Redesigning a nanobody against a MaoC-like domain-containing protein

The surface that the nanobody covered on its target, a MaoC-like domain-containing protein, was made mostly of β-strands, with hydrophobic side chains lying among charged ones. All structures and binding outcomes described here were computed, and none was measured.

Target sequence: MLLGKTHKLGRKLEEISVGEKLSLTERIEDRDLLLYLGLTNDANPLYIQHDYASQTVYKKPIVPSIMLTGIITTAVSKYLPGPGSYIMKQEINFLKPVYHYATIQFLFEVTEINNDDQTVTIYVEAFDEIEERVLLANVLVSPPQII

Starting nanobody sequence: QVQLVESGGGLVQAGGSLRLSCAASGRTSNIRRMGWYRQAPGKQRELVAAITLTGRTRYGDFVKGRFTISRGNAKNTVYLQMNSLSVEDTAVYYCAAEDISLSVGAVRKADDFDYWGQGTQVTVSS

Predicted complex (target, then binder):
């Protein structure tokens, strides 16, 4: 692995304001399912077996909910607050199944800043291609801090 | 390209009510957040109310429950019901809209909207 210079850290608490927004659009591709299975050993037939899934109300394999959560954590790590952020808590409701190759729009908004705890609360909603909400979340984050 | 047109402004006596409308036209398929901002002479523009596609709302502190933002069935229209108006509410009221296709992957400030209307004057007389 190449050693590189430290990249710019994300924003500190004092640089973040309530109402800041981020949007991401992600297409859910099946190659990420293989990585999920390898990482987690979660071989739930609902995620991987067409024969089983076709016999359920879902009719075909669905995207594991944790893969959607990974998009949220990536957004925190890359953008808001960005590199060096620590996720302290996530509360996520999965409202509608997501199928492979769906295009999902994620909307993030800073809803609270707590100076006493040095934390930021980010509200997340995600929408499918017909504009129906597939998840909502509240994410509690500690922004990067330099000693 | 999207155009925002405000209506419903005018002169009203203190304690009265007004209802503002904002209609978005053009390529509106990616319009998500919409809101109302106001600016009085010599003051900075400030948030009045904002609403998401699914109806989640946010209000400026000065609103104190007097104003209600809502979104029409077509999602391209927002309304601002303003009650218990006072002379301090006199300002130009602007509609704003966010187009999520224009800034994917970029963090935006709360008042960083892509489209703004021309504004409608609200004047509250004592």
């Amino acid at each position: 692995m190449l050693l590189g210079k430290t990249h710019k850290l994300g924003r500190k608490l004092e640089e973040i304001s309530v109402g800041e927004k981020l949007s991401l659009t992600e297409r859910i591709e099946d190659r990420d399912l293989l990585l999920y299975l390898g990482l987690t050993n979660d071989a739930n037939p609902l995620y991987i077996q067409h024969d089983y899934a076709s016999q359920t109300v879902y009719k075909k394999p669905i995207v594991p909910s944790i893969m959607l959560t990974g998009i949220i954590t990536t957004a925190v790590s890359k953008y808001l607050p960005g590199p060096g952020s620590y996720i302290m808590k996530q509360e996520i409701n999965f409202l509608k199944p997501v199928y492979h190759y769906a295009t999902i729009q994620f909307l993030f908004e800073v809803t609270e800043i707590n100076n006493d705890d040095q934390t930021v609360t980010i509200y997340v909603e995600a929408f499918d291609e017909i504009e129906e909400r597939v998840l909502l979340a509240n994410v509690l984050v500690s922004p990067p801090q330099i000693i | 390209q999207v155009q925002l047109v405000e209506s419903g402004g005018g002169l009203v006596q203190a304690g009265g009510s007004l209802r503002l409308s904002c209609a978005a036209s053009g390529r509106t398929s990616n319009i998500r957040r919409m809101g109302w901002y106001r600016q009085a002479p010599g003051k900075q523009r400030e948030l009045v109310a904002a609403i998401t596609l699914t109806g989640r709302t946010r209000y400026g502190d000065f609103v104190k429950g007097r104003f209600t933002i809502s979104r029409g069935n077509a999602k391209n229209t927002v309304y601002l019901q303003m009650n218990s108006l006072s002379v301090e509410d006199t300002a130009v009221y602007y509609c704003a809209a966010e187009d999520i296709s224009l800034s994917v992957g970029a963090v935006r400030k709360a008042d960083d909207f892509d489209y703004w209307g021309q504004g409608t004057q609200v004047t509250v007389s004592s």

The nanobody's first two binding loops, CDR1 and CDR2, faced the region around target L107, E109, F127 and E131, while CDR3 ran along target G19 to L24. Numbering is sequential along each chain, and residues belong to the nanobody unless marked as the target's. Each step edited the parent sequence, meaning the best design up to that point.

Step 1. In simulations of the complex, the R32H+I100V+R108Y variant was predicted to bind far less favorably than the parent sequence. R32 in CDR1 had formed a salt bridge with target E131 and a hydrogen bond with target Q105. In CDR3, I100 had rested on target S23, Q105 and L107, and R108 had paired its backbone with that of target K21. The variant could not be placed reliably, and no single edit could be blamed.

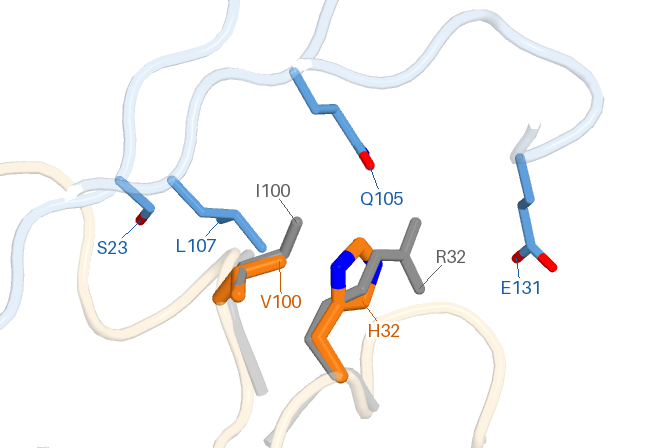
R32H+I100V near target S23, Q105, L107 and E131, overlaid on the earlier pose, with old side chains gray, new ones orange and target residues blue. Throughout, dashed lines are the polar contacts of just the one model drawn; the text goes by what most predictions agree on, which may be fewer bonds.

Step 2. The S29F+R58F variant's predicted engagement with the target faded sharply. S29 in CDR1 had only grazed target E131, whereas R58 in CDR2 had formed a salt bridge with target E109. Losing that charge pair was a plausible cause, but the edits were not separated and no dependable pose emerged.

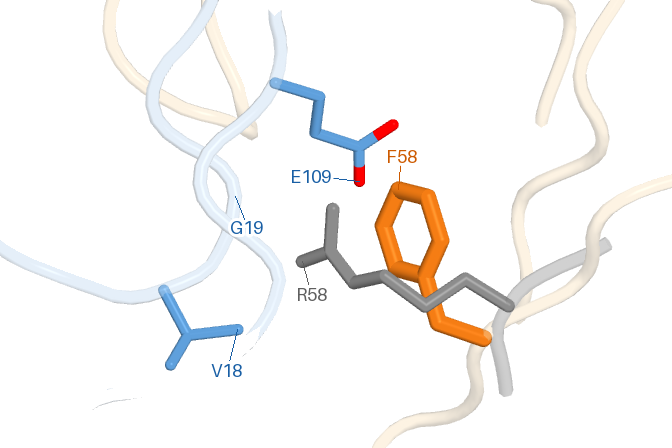
R58F with target V18, G19 and E109.

Step 3. Computed affinity after V107A was greatly reduced. V107 in CDR3 had nestled against target E20, L22, Y79 and L80. Alanine lacks valine's two methyl groups and probably left this largely hydrophobic patch underfilled, although the variant's position was too uncertain to confirm it.

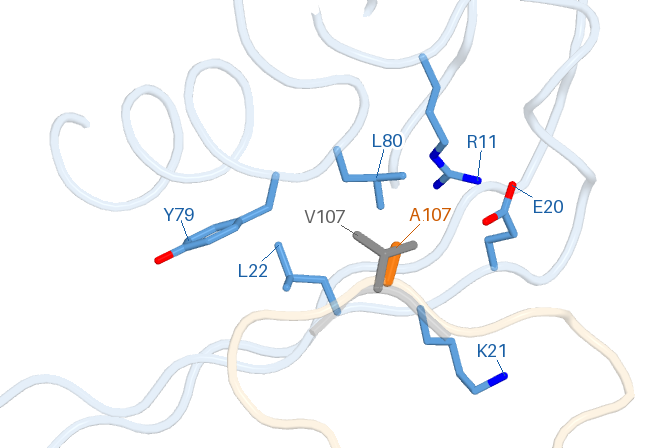
V107A with target E20, L22, Y79 and L80.

Step 4. When R32W+R33K was applied, binding was expected to weaken greatly. Tryptophan could not keep R32's salt bridge to target E131. Lysine preserved the charge of R33, but not the branched tip that probably let it reach both target E109 and the backbone of target F108. With no reliable pose, either CDR1 edit could have been responsible.

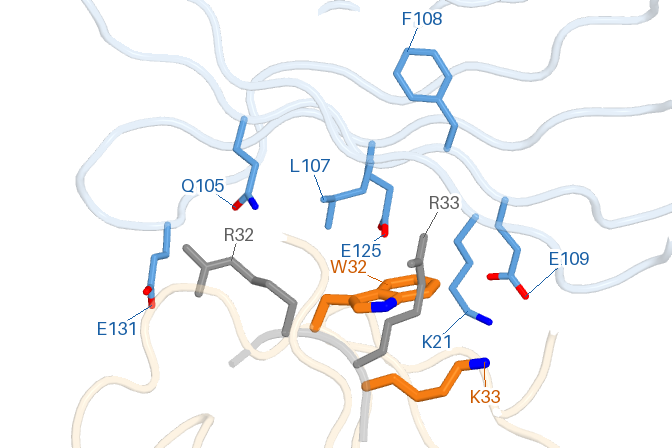
R32W+R33K with target K21, Q105, F108, E109 and E131.

Step 5. T54L was evaluated for its effect on binding, and the prediction was favorable. In CDR2, leucine gave up threonine's hydrogen bond to target E125, stayed against target F127 and R133, and added a backbone hydrogen bond to the latter. Nearby T52 took over the bond to target E125. The larger nonpolar side chain may have better covered the phenyl ring and the arginine's hydrocarbon stem. T54L was carried forward.

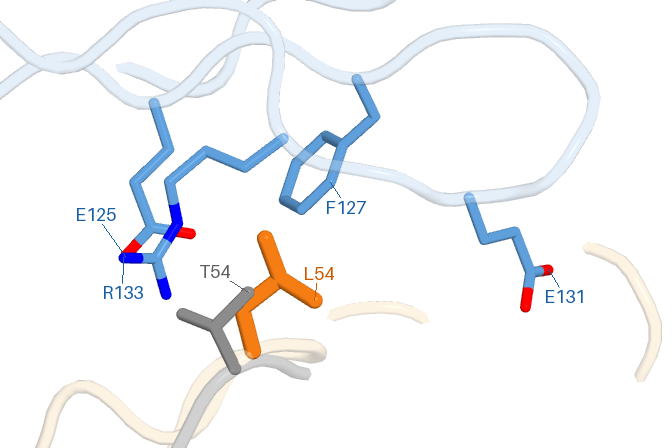
T54L with target E125, F127 and R133.

Step 6. In simulations, the I100T variant was predicted to bind more favorably than the parent sequence. Isoleucine had touched target S23 and Q105, while the smaller, polar threonine touched only the serine. Elsewhere, framework K75 gained a salt bridge to target E131. The local contacts did not explain the improvement, but I100T joined the parent sequence.

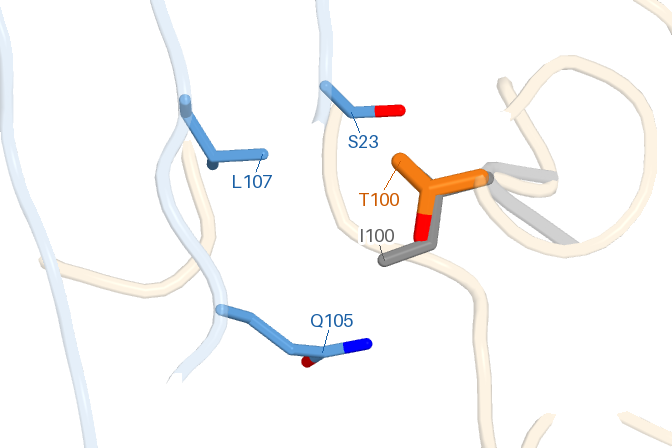
I100T with target S23, Q105 and L107.

Step 7. The R32Y variant's modelled engagement with the target fell steeply. R32 had lain across target L107 and F127 while bonding to target Q105 and E131. The variant had no trustworthy pose, suggesting that in this parent sequence a neutral ring could not make up for arginine's polar contacts.

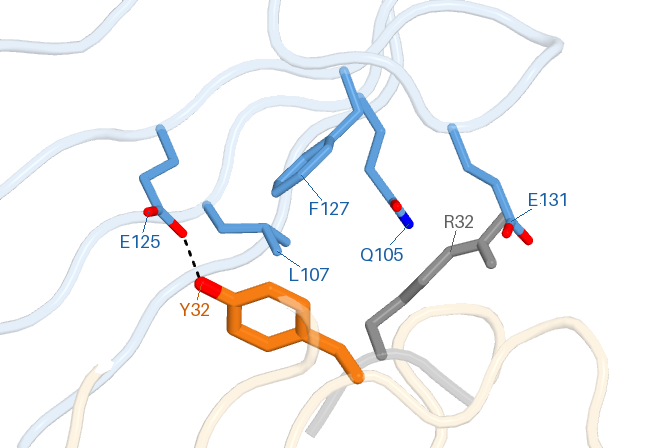
R32Y with target Q105, L107, F127 and E131.

Step 8. Predicted affinity after L53K was much reduced. L53 in CDR2 had leaned on target F127 and E131. Lysine made a salt bridge with the glutamate but left the ring, and packing was also lost between T52 and target E125 and between R108 and target K21. The new charge pair apparently did not repay these losses.

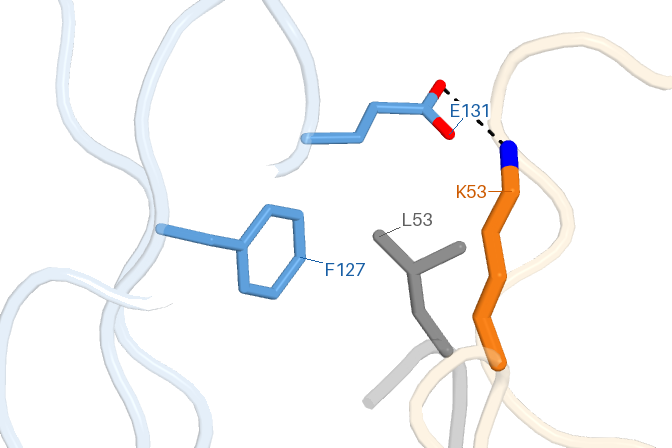
L53K with target F127 and E131.

Step 9. With L54D+R56M+V107P applied, binding was predicted to weaken severely. L54 had contacted target E125, F127 and R133, R56 in CDR2 had met target Y123, and V107 had met target E20, Y79 and L80. Aspartate may have repelled target E125, and proline may have distorted CDR3, but no credible complex was available to check either idea.

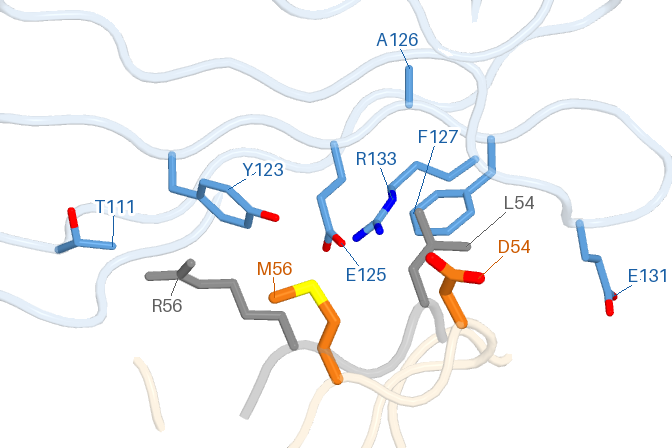
L54D+R56M with target Y123, E125, F127 and R133.

Step 10. L54W was assessed for its effect on binding, and the computed verdict was neutral. Tryptophan kept leucine's partners, reached target L107 and hydrogen-bonded to the backbone of target E131, while T52 lost its packing against target E125. The added contacts brought no clear net benefit, and L54 stayed.

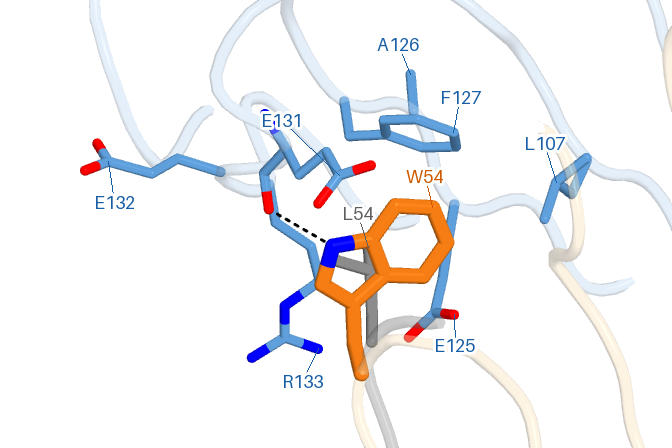
L54W with target L107, E125, F127, E131 and R133.

Step 11. In simulations, the S29K+R32Y+T100Y variant was predicted to bind more favorably than the parent sequence. K29, like serine, only brushed target E131. Y32 stayed on target L107 and F127 and exchanged arginine's polar contacts for a hydrogen bond to target E125. Y100 extended to target Q105 and F127 and made a backbone hydrogen bond to target S23. Salt bridges also formed from R33 to target E109 and from E98 to target K21. Since R32Y alone had fared badly, its value seemed to depend on context, perhaps on a second tyrosine sharing target F127. All three edits were kept.

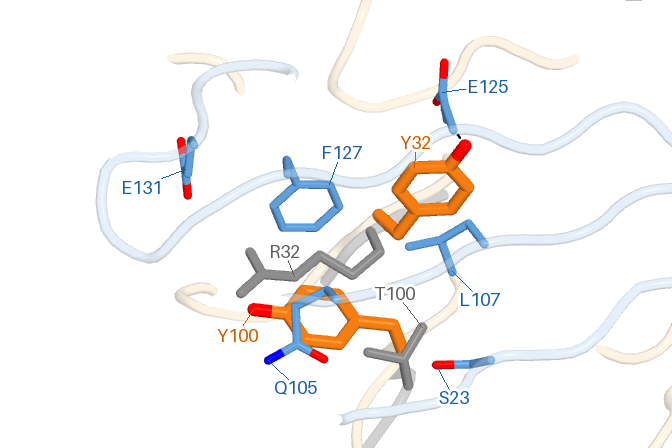
R32Y+T100Y with target S23, Q105, L107, E125 and F127.

Step 12. The K29M+Y100S+F113D variant's predicted engagement dropped sharply. K29 and CDR3's F113 had scarcely met the target, whereas Y100 had covered target Q105 and F127. Removing that ring was one likely cause, though F113 might also have supported the loop. No binding mode was clearly defined.

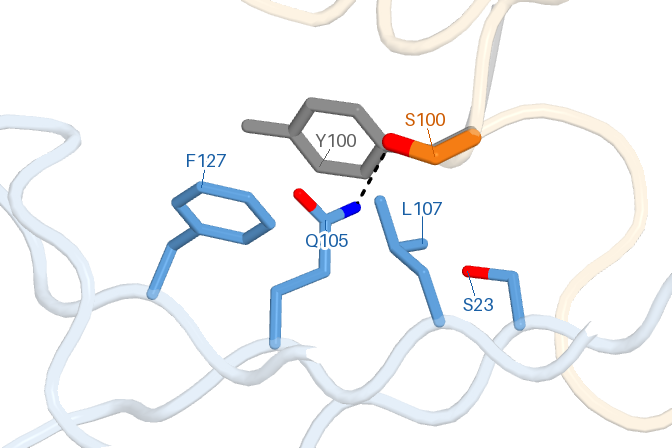
Y100S with target S23, Q105, L107 and F127.

Step 13. Modelled affinity after N30G+Y100I+V104L was far lower. N30 in CDR1 had made no lasting contact, but the other edits removed the ring lying on target Q105 and F127 and enlarged the CDR3 side chain against target L24. Without a dependable pose, their contributions remained unresolved.

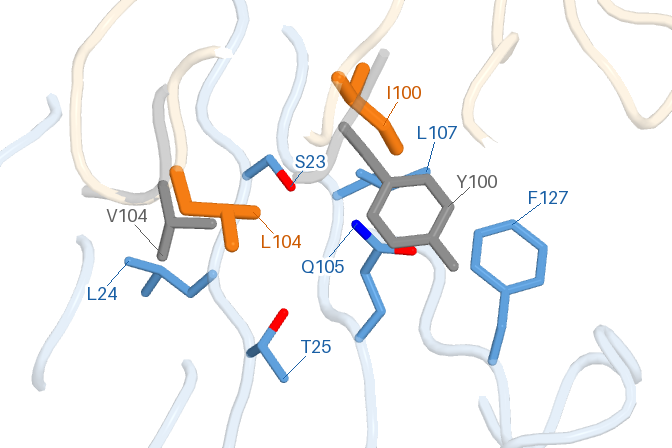
Y100I+V104L with target S23, L24, Q105 and F127.

Step 14. When L54Y+A106I was applied, binding was expected to strengthen. Y54 remained against target E125 and R133, but lost leucine's contact with target F127 and its backbone hydrogen bond. I106 in CDR3, like alanine, only skimmed target K21 and L22, while neighboring V107 shifted its packing from target E20 to target L22. That more hydrophobic pairing may have helped, but neither edit could be credited alone. Both were carried forward.

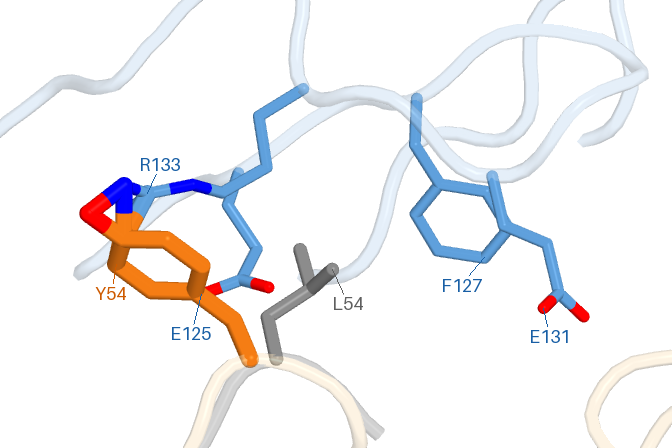
L54Y with target E125, F127 and R133.

Step 15. Y54E+R56I+A110E was evaluated, and the binding prediction was strongly unfavorable. Y54E put a negative charge where tyrosine had met target E125. R56I removed an arginine that had paired with target E109 and touched target Y123, and A110E added bulk and charge beside target G19. Charge mismatch was a reasonable suspect, although the variant's placement was uncertain.

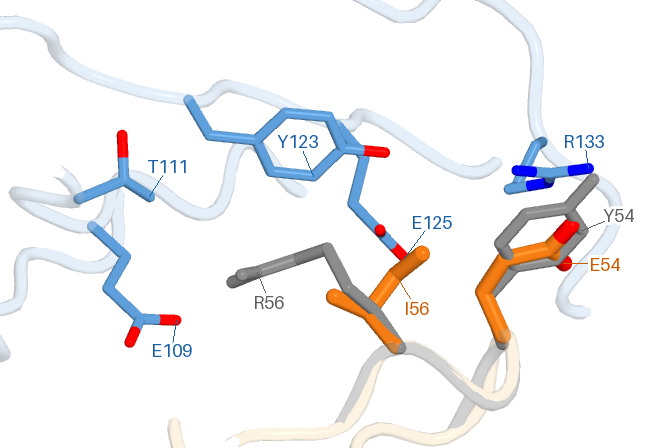
Y54E+R56I near target E109, Y123, E125 and R133, overlaid on the earlier pose.

Step 16. In simulations, the Y32N+Y54D+Y100P variant was predicted to bind far less favorably than the parent sequence. N32 retained only the contact with target L107. P100 kept the backbone bond to target S23 but traded target Q105 and F127 for target L107. D54 gained a salt bridge to target R133 while sitting close to the like charge of target E125. Lost aromatic packing and repulsion probably outweighed the new bridge.

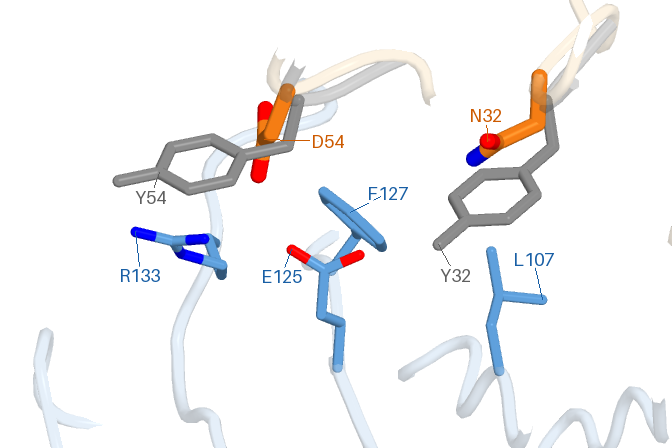
Y32N+Y54D with target L107, E125, F127 and R133.

The best design came from step 14. It carried S29K+R32Y+T54Y+I100Y+A106I relative to the start and was predicted to bind far better, with a confidently modelled interface.

Final nanobody sequence: QVQLVESGGGLVQAGGSLRLSCAASGRTKNIYRMGWYRQAPGKQRELVAAITLYGRTRYGDFVKGRFTISRGNAKNTVYLQMNSLSVEDTAVYYCAAEDYSLSVGIVRKADDFDYWGQGTQVTVSS

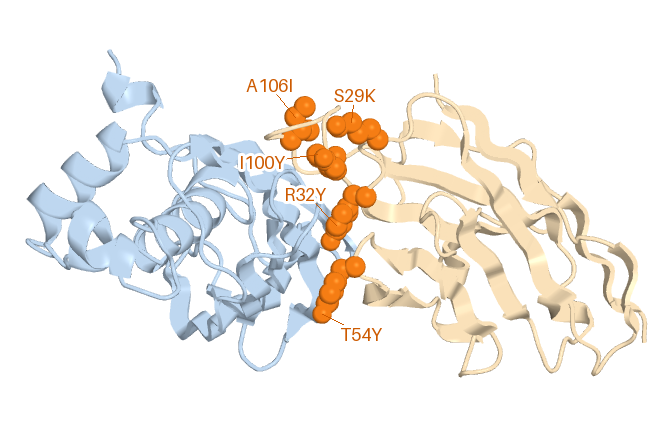
The final complex, with the target pale blue, the nanobody pale orange and side chains that differ from the start as orange spheres.

The predictions favored a binder that covered the patch around target L107 and F127 with uncharged side chains. This meant tyrosines at 32 and 100 together, leucine at 53, and a large residue at 54 (leucine, tryptophan or tyrosine) against target E125 and R133. In CDR3, G105 and R108 paired their backbones with target S23 and K21, while valine at 107 filled the patch at target L22, Y79 and L80. Salt bridges completed the interface, linking R33 and R56 to target E109, E98 to target K21, and K109 to target E20.

The predictions disfavored alanine at 107, lysine at 53, and tyrosine at 32 introduced alone. Acidic residues at 54, removal of Y100 and replacement of the arginines at 33, 56 or 58 also accompanied large losses, though only in combined edits. On this surface, a new salt bridge appeared to be a poor exchange for established packing.